Target, a SufE family protein from Planctomycetota: MSGQLTQRIDDLAAEFAELEPRERLELLLEFSEKLPPLPPEFAEQRDQQLGRVQECQTPVYLWTDLVDGRVRIVADVAPEAPTVKGFVSILVELFSGVSPDEVLTAPGDLVQRFGLVDALGMVRMRGLQAIAHHIRRKVAAQMST

Starting antibody Fv: VH: QVQLQESGPGLVKPSETLSLTCTVSGFSLYFYSDHWVRQAPGKGLEWLGVISYRGRTNYNTPFTSRLTISVDTSKNQFSLKLSSVTAADTAVYYCARTRIRSFAHWGQGTLVTVSS VL: EIVLTQSPDFQSVTPKEKVTITCRASQSSSARLHWYQQKPDQSPKLLIKHASKLLSGIPSRFSGSGSGTDFTLTINSLEAEDAATYYCQQSLINSSTFGQGTKLEIK

In silico complex, binder last:
């Protein structure tokens, strides 16, 4: 049976499903306010271009590692990209503190599951999906000896 | 099965600080925010403020100078402090938690009386 | 700041009749508009979220409708246990406001 992460995803998808597409974007944008400020030690790494998600045209920085066997994600997204910032905030909330196995077995189509495709369009959707795939790849790399 | 319970003194003297704690038990919901709402005797519900899961606060405008909401994650608690109280602050005080927007989880409420 | 105005403030109603309570928002509120029931000495209970979505376990005689600035809570066949005060609420992730309430009494 799926673990805690799958339940988090299902619960959030149900919340989005109760909304009309325009309302889903409004909820997504509200999530942008929940992303914590970047800690100073990561700001130095960002200045050196470490953590950059190369697949995403929007400047997105992610640091994904394991702390006590649990996923930790630190993120930075420019305030000029509130849709991206909102989605990154959701990913941080969903994946933080879960096991790496849960992240690797979770559904990969989160933009579709949250019903955001029609409101965002294909280019925006591809960018957001690339961010989610980036997290999964980093987790997989951390599990390899 | 989130459960919330308010606690604190039921009587506070005018000009002093009203202080309440809400203890949360059960599964934590992701994306939750913790709210204080009050209800004066015979009156309607009044939203006081919120603290988000990550510690950010927002207060209803009339209370911005007197209200402090804080969280202690080690104790699974969040707290209300309302300074310089008067009889107009006599009310039942509720804590509530939301996952996204709607208030599905409420405490039982606690009456605080402001009197000499 | 948004203001929610309910109507009526009080209503004396007969069992089995249809009851309608309105909530008018000063600004558009659709997905952010919720309805609560509060009985004496009890906490508020969420009945309807997002204007029209009835929560599990709430009797089907309750329904919500409306969009934009005008919203309605309907009780299609009132029962004695429905005597309570009803509140509409607008909520965002980081703020909230309530209507002044509508008290229903059975006569």
């Amino acid at each position: 049976m799926s673990g805690q992460l799958t339940q988090r995803i299902d619960d959030l998808a149900a919340e989005f499903a109760e909304l009309e597409p325009r309302e889903r974007l409004e909820l997504l944008l509200e999530f942008s306010e929940k992303l914590p400020p970047l800690p100073p030690e990561f700001a130095e790494q960002r200045d050196q271009q470490l953590g950059r998600v190369q697949e995403c045209q929007t400047p997105v920085y992610l640091w994904t590692d394991l702390v006590d066997g649990r996923v930790r994600i630190v993120a930075d997204v420019a305030p000029e990209a509130p849709t991206v910032k909102g989605f990154v905030s959701i990913l941080v909330e969903l994946f933080s503190g879960v096991s790496p196995d849960e992240v690797l077995t979770a559904p990969g189509d989160l933009v579709q599951r949250f019903g955001l495709v029609d409101a965002l369009g294909m280019v925006r959707m591809r960018g957001l999906q690339a961010i989610a795939h980036h997290i999964r790849r980093k987790v997989a790399a951390q599990m390899s000896t | 099965q989130v459960q919330l319970q308010e606690s604190g003194p039921g009587l506070v003297k005018p000009s002093e600080t009203l202080s309440l704690t809400c203890t949360v038990s059960g599964f934590s919901l992701y994306f939750y925010s913790d709210h204080w709402v009050r209800q004066a005797p015979g009156k309607g519900l009044e939203w006081l403020g919120v603290i988000s899961y990550r510690g950010r606060t927002n207060y209803n405008t009339p209370f911005t100078s007197r209200l402090t909401i804080s969280v202690d994650t080690s104790k699974n608690q969040f707290s209300l402090k309302l300074s310089s109280v008067t009889a107009a602050d006599t009310a039942v005080y509720y804590c509530a938690r939301t996952r996204i927007r709607s208030f599905a989880h409420w405490g039982q409420g606690t009456l605080v009386t402001v009197s000499s | 700041e948004i203001v929610l105005t309910q109507s009526p403030d009080f209503q004396s109603v007969t069992p089995k009749e249809k009851v309608t309570i309105t909530c008018r928002a000063s600004q558009s509120s659709s997905a952010r508009l919720h309805w609560y029931q509060q009985k004496p000495d009890q906490s508020p209970k969420l009945l309807i979220k997002h204007a029209s979505k009835l929560l599990s376990g709430i009797p089907s005689r309750f329904s919500g409708s409306g969009s934009g600035t005008d919203f309605t809570l309907t009780i299609n066949s009132l029962e004695a246990e429905d005597a309570a005060t009803y509140y509409c609420q607008q909520s965002l992730i980081n703020s909230s406001t309530f209507g002044q309430g509508t008290k229903l009494e059975i006569k």

The site was a mostly helical surface of the target, where acidic residues (D11, E15, E18, E23, E30, E33 and E93) lay among hydrophobic ones (L12, L19, L27, F31 and L94). K34 led from a helix into a loop containing L35 and P36. Target residues are written without a prefix, whereas the antibody's heavy and light chains carry H: and L:. Numbering is sequential along each chain and does not follow an antibody convention. All structures and effects on binding came from computation, and none was measured experimentally.

In the starting design, H:F31 of CDR-H1 lay against L12, F31, E93 and L94. Salt bridges joined H:R54 to E93, H:R99 to D11 and E15, H:R101 to E30, and the framework residue L:K49 to E18, while CDR-L3 rested on the helix from L27 to K34. Each candidate was compared with the parent sequence, meaning the best design at that point.

Candidate 1 changed R to W at position H:101, in CDR-H3, and predicted binding was reduced. The arginine had rested on L27 and formed a salt bridge with E30. Tryptophan made contact with L19, L27 and E30 and hydrogen-bonded to E30, but it carried no charge. The wider contact apparently did not make up for the loss of an ion pair on this acidic surface.

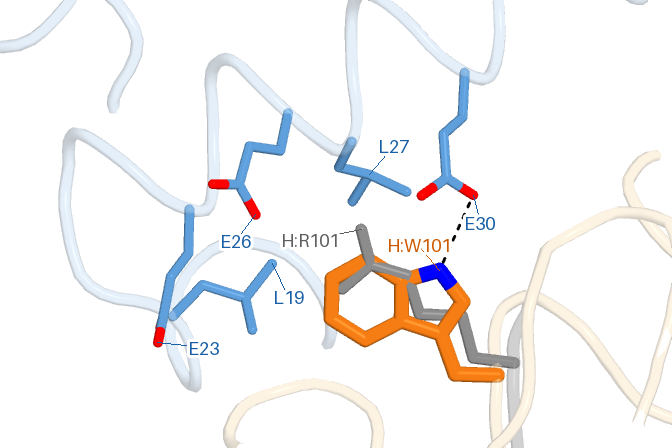
R to W at position H:101, with the old side chain in gray, the new one in orange, and target residues L19, E23, E26, L27 and E30 in blue. Only one of the repeated predictions is pictured each time, with dashes for its possible hydrogen bonds; only those that persist from model to model count as bonds in the text.

Candidate 2, I to Q at position L:93 in CDR-L3, was less likely to bind, by the model. Isoleucine had fitted against L27, E30, F31 and K34, with a backbone hydrogen bond to E30. The glutamine variant could not be placed reliably, so its contacts were unknown. A polar amide may have been a poor match for the nonpolar surfaces of L27 and F31.

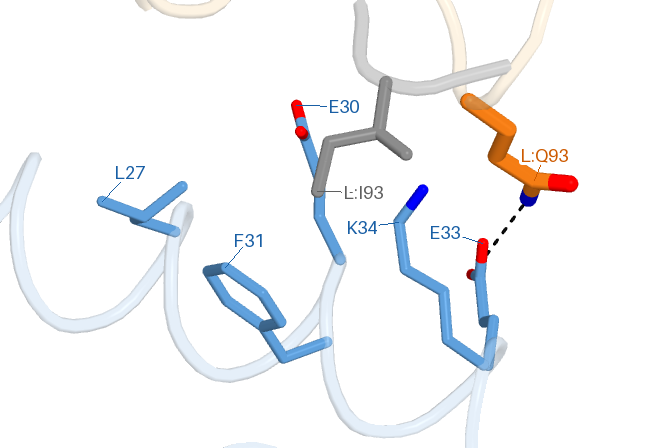
I to Q at position L:93, shown with target residues L27, E30, F31, E33 and K34.

Candidate 3 combined R to K at position L:32 with H to F at position L:50, and predicted binding was greatly reduced. L:R32, in CDR-L1, had only grazed E26, whereas L:H50, in CDR-L2, had hydrogen-bonded to E18 and leaned on L19. A phenylalanine side chain cannot make that hydrogen bond. However, the modelled complex was uncertain, and neither edit was tried alone, so the loss could not be assigned to either.

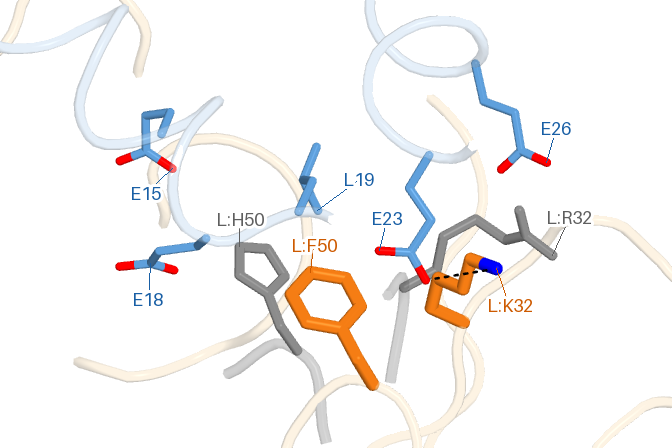
H to F at position L:50 and R to K at position L:32, with target residues E15, E18, L19, E23 and E26.

In candidate 4, R to H at position H:54 together with I to K at position L:93 reduced predicted binding. The edits removed the CDR-H2 arginine that had paired with E93 and put a charge where isoleucine had met L27 and F31. No dependable binding arrangement emerged. The result agreed with a preference for a nonpolar residue at L:93, although the heavy-chain edit may also have contributed.

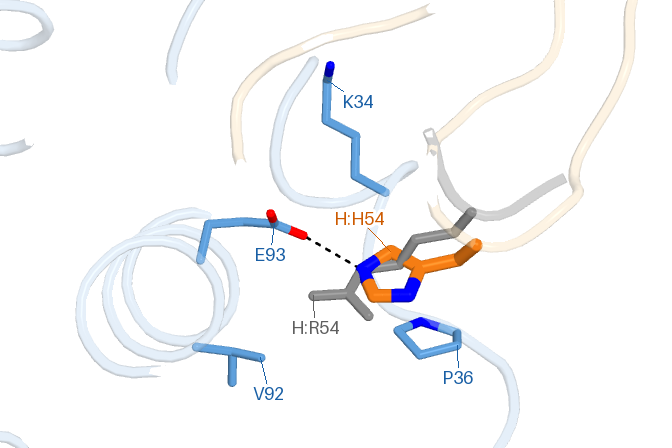
R to H at position H:54, shown with target residues K34, P36, V92 and E93.

Candidate 5 changed I to L at position L:93, and predicted binding was improved. Leucine kept the same partners, L27, E30, F31 and K34, as well as the backbone hydrogen bond to E30, so the contacts alone did not explain the gain. Unlike glutamine and lysine, it preserved the hydrophobic character of the position, and branching one carbon farther from the backbone may have given a better fit. This candidate became the parent sequence.

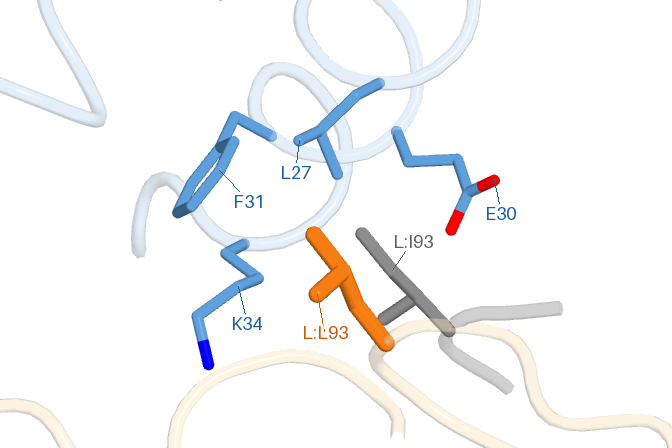
I to L at position L:93, shown with target residues L27, E30, F31 and K34.

With I to W at position H:100, candidate 6 left predicted binding essentially unchanged. This CDR-H3 isoleucine had lain against E15 and L27. The larger tryptophan kept E15 and reached D11, L12 and F31, but gave up L27. The gains and the loss seemed to balance, and the edit was not carried forward.

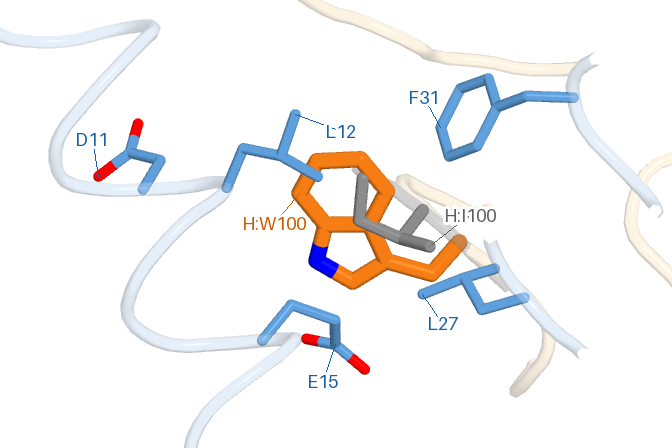
I to W at position H:100, shown with target residues D11, L12, E15, L27 and F31.

Candidate 7, L to R at position L:92 in CDR-L3, was about as likely to bind as the parent sequence, by the model. Both side chains rested against E30. Despite its complementary charge, arginine formed no salt bridge with that glutamate, which may explain why it brought no advantage. Leucine was retained.

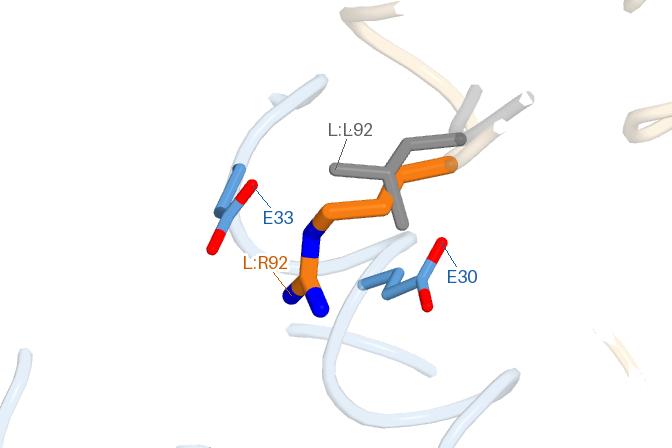
L to R at position L:92, shown with target residues E30 and E33.

Candidate 8 paired R to I at position H:101 with L to E at position L:92, and predicted binding fell sharply. The salt bridge to E30 was lost, the antibody shifted on the target, and H:I101 only brushed E15, L19 and L27. L:E92 made marginal contact with E30, where leucine had been seated. Removing a positive charge and adding a negative one near the same glutamate was probably unfavorable, but the two effects were not separated.

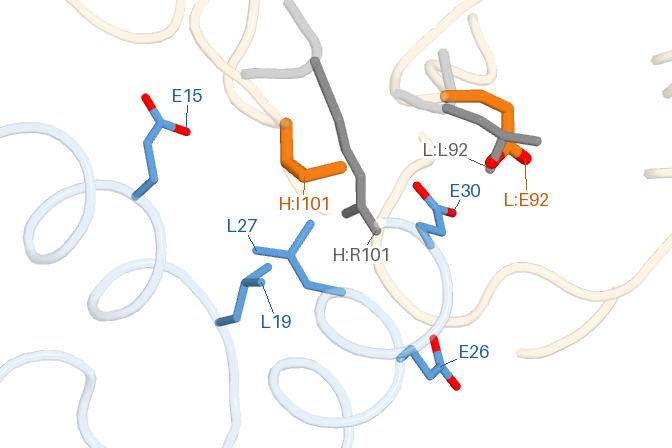
R to I at position H:101 and L to E at position L:92, with target residues E15, L19, E26, L27 and E30.

Candidate 9 carried F to K at position H:31 and R to K at position H:101, and was far less likely to bind, by the model. H:F31 had covered the largely hydrophobic patch of L12, F31, E93 and L94, where a charged lysine would be expected to fit poorly. At H:101, lysine kept the charge but lacked the guanidinium group that had engaged E30. Either edit could have been responsible, and the new placement was too uncertain to distinguish them.

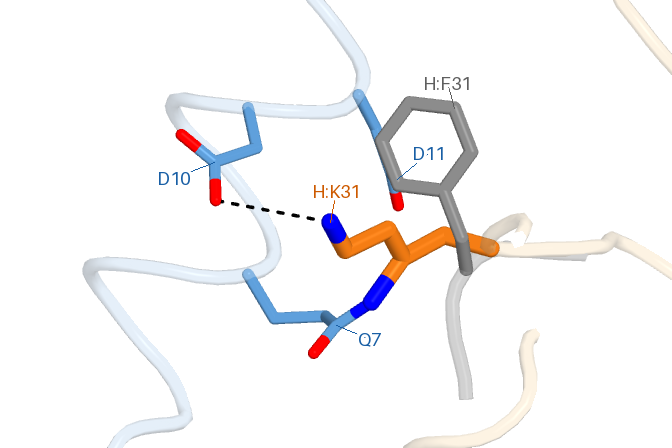
F to K at position H:31, with the old binder superimposed on the new pose and target residues Q7, D10 and D11 drawn.

For candidate 10, L to N at position L:92, predicted binding was about the same. Asparagine lay against E30 as leucine had, and nearby L:N94 gained a hydrogen bond to E33 without evident benefit. Nonpolar, basic and neutral polar residues had thus fared alike at L:92, suggesting a tolerant position. The parent sequence was kept.

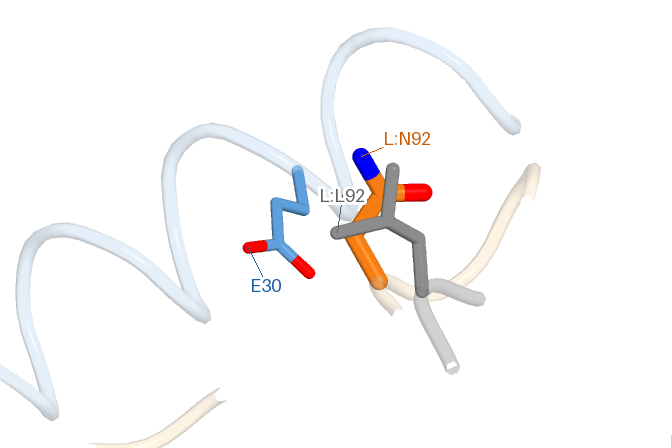
L to N at position L:92, shown with target residue E30.

In candidate 11, R to L at position L:32 reduced predicted binding. Arginine had made only glancing contact with E26 and E30, and leucine touched L19 and E23 just as lightly, so direct contacts explained little. A positive charge near the glutamates may have helped. Whether charge alone would suffice remained open, since lysine had been tried here only alongside another edit.

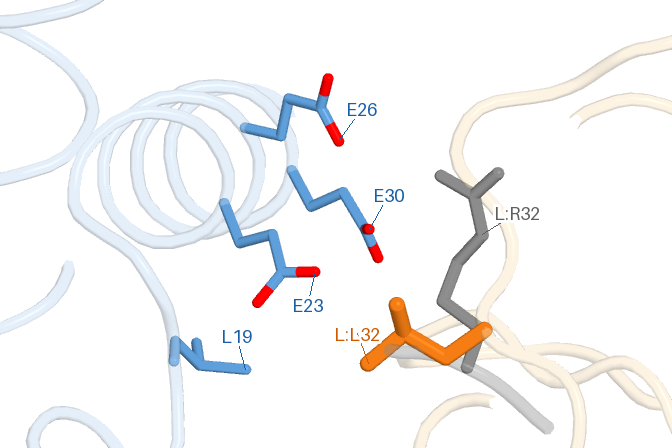
R to L at position L:32, shown with target residues L19, E23, E26 and E30.

Candidate 12 combined Y to S at position H:53 with N to L at position L:94, and predicted binding was greatly improved. In CDR-H2, tyrosine had scarcely met E93, whereas the small serine hydrogen-bonded to it. In CDR-L3, asparagine had skimmed E33, whereas leucine settled against both E33 and K34. In addition, H:F31 gained a backbone hydrogen bond to E93, H:R54 packed against E93, and H:R56 came to rest on K34. The antibody appeared to sit more snugly on this side of the site, although neither edit could be credited alone. Both passed into the parent sequence.

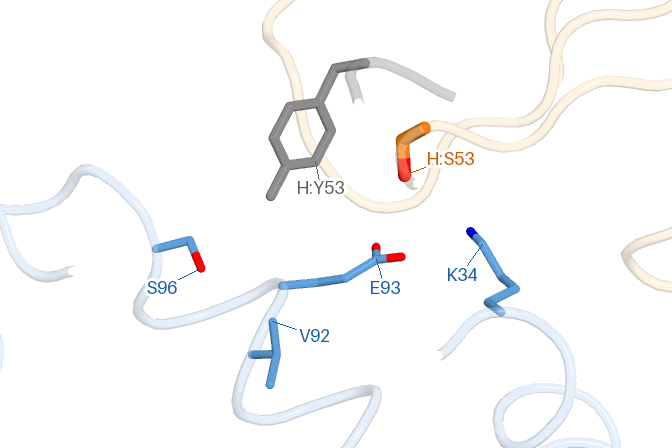
Y to S at position H:53, shown with target residues K34, V92, E93 and S96.

Candidate 13, with S to I at position H:53 and R to N at position H:101, showed a large reduction in predicted binding. Isoleucine, which has no hydroxyl, lost the hydrogen bond to E93 and hardly touched it. H:N101 hydrogen-bonded to E15 but gave up L27 and the salt bridge to E30. Also lost were the H:F31 backbone bond to E93, the packing of H:R54 on E93, and the contact of L:A31 with E23. Both edits removed a polar interaction, and their shares of the effect were unknown.

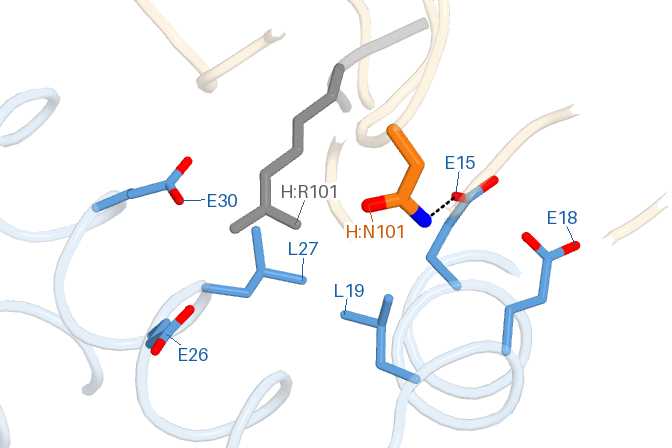
R to N at position H:101, shown with target residues E15, E18, L19, E26, L27 and E30.

Candidate 14 changed H to Y at position L:50, with no appreciable effect on predicted binding. Histidine had hydrogen-bonded to E18 and contacted L19. Tyrosine bonded to E15 instead and lay across E15, E18 and L19. L:K49 gained a salt bridge to E15, while L:K53 lost one to E18. This looked like an even exchange among neighboring glutamates, and the edit was not adopted.

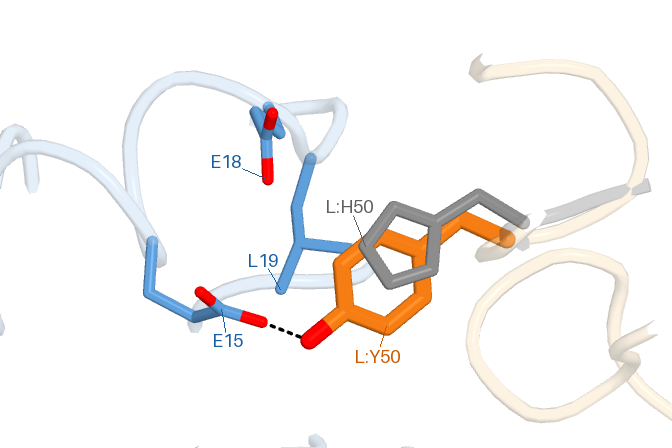
H to Y at position L:50, shown with target residues E15, E18 and L19.

Candidate 15, R to L at position H:54, was more likely to bind, by the model. In the parent sequence, this arginine lay against P36 and E93 without the salt bridge seen at the start. Leucine kept those partners and added K34 and V92. H:S53 also gained a hydrogen bond to K34, and H:R56 extended its contact to L35 and P36. A compact aliphatic residue seemed to suit what had become a packing position. The earlier histidine had been tried in a different background and with a second edit, so it was not directly comparable. Leucine was carried forward.

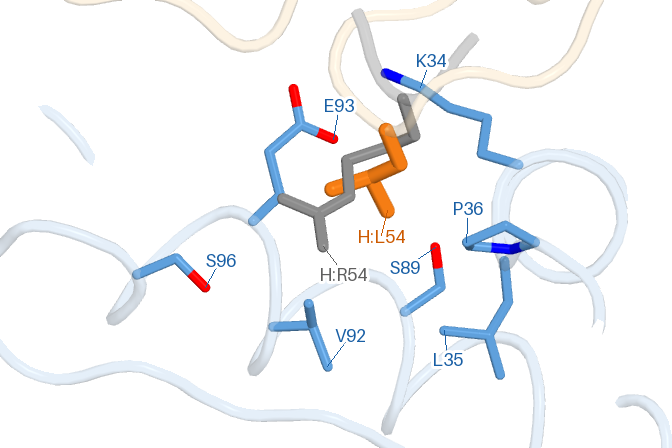
R to L at position H:54, with target residues including K34, L35, P36, V92 and E93.

The best design overall was candidate 15, which carried Y to S at position H:53, R to L at position H:54, I to L at position L:93 and N to L at position L:94. Its predicted binding was greatly improved over the start, and its interface was modelled with confidence.

Final sequence: VH: QVQLQESGPGLVKPSETLSLTCTVSGFSLYFYSDHWVRQAPGKGLEWLGVISSLGRTNYNTPFTSRLTISVDTSKNQFSLKLSSVTAADTAVYYCARTRIRSFAHWGQGTLVTVSS VL: EIVLTQSPDFQSVTPKEKVTITCRASQSSSARLHWYQQKPDQSPKLLIKHASKLLSGIPSRFSGSGSGTDFTLTINSLEAEDAATYYCQQSLLLSSTFGQGTKLEIK

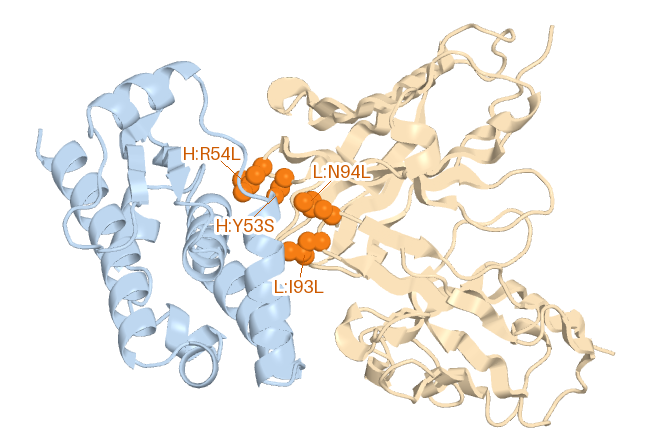
The whole final complex, with the target in pale blue, the binder in pale orange, and the side chains that differ from the start as orange spheres.

Taken together, the predictions favored nonpolar packing around F31, K34, P36 and V92, supported by positive charge near E30. Leucine was preferred at L:93 and H:54, and a small hydrogen-bonding serine at H:53 was favored jointly with leucine at L:94. Arginine was preferred at H:101 and L:32, both of which formed salt bridges with E30 in the final model. The aromatic H:F31 remained on the patch around L12, F31, I90 and L94, although its contribution was never isolated. There was more freedom at H:100 (isoleucine or tryptophan), L:50 (histidine or tyrosine, both able to hydrogen-bond) and L:92 (leucine, arginine or asparagine). The predictions argued against replacing H:R101, removing the charge at L:32, or placing a polar residue at L:93. On the weaker evidence of paired edits, they also disfavored lysine at H:31, isoleucine at H:53, phenylalanine at L:50, and a glutamate at L:92 facing E30.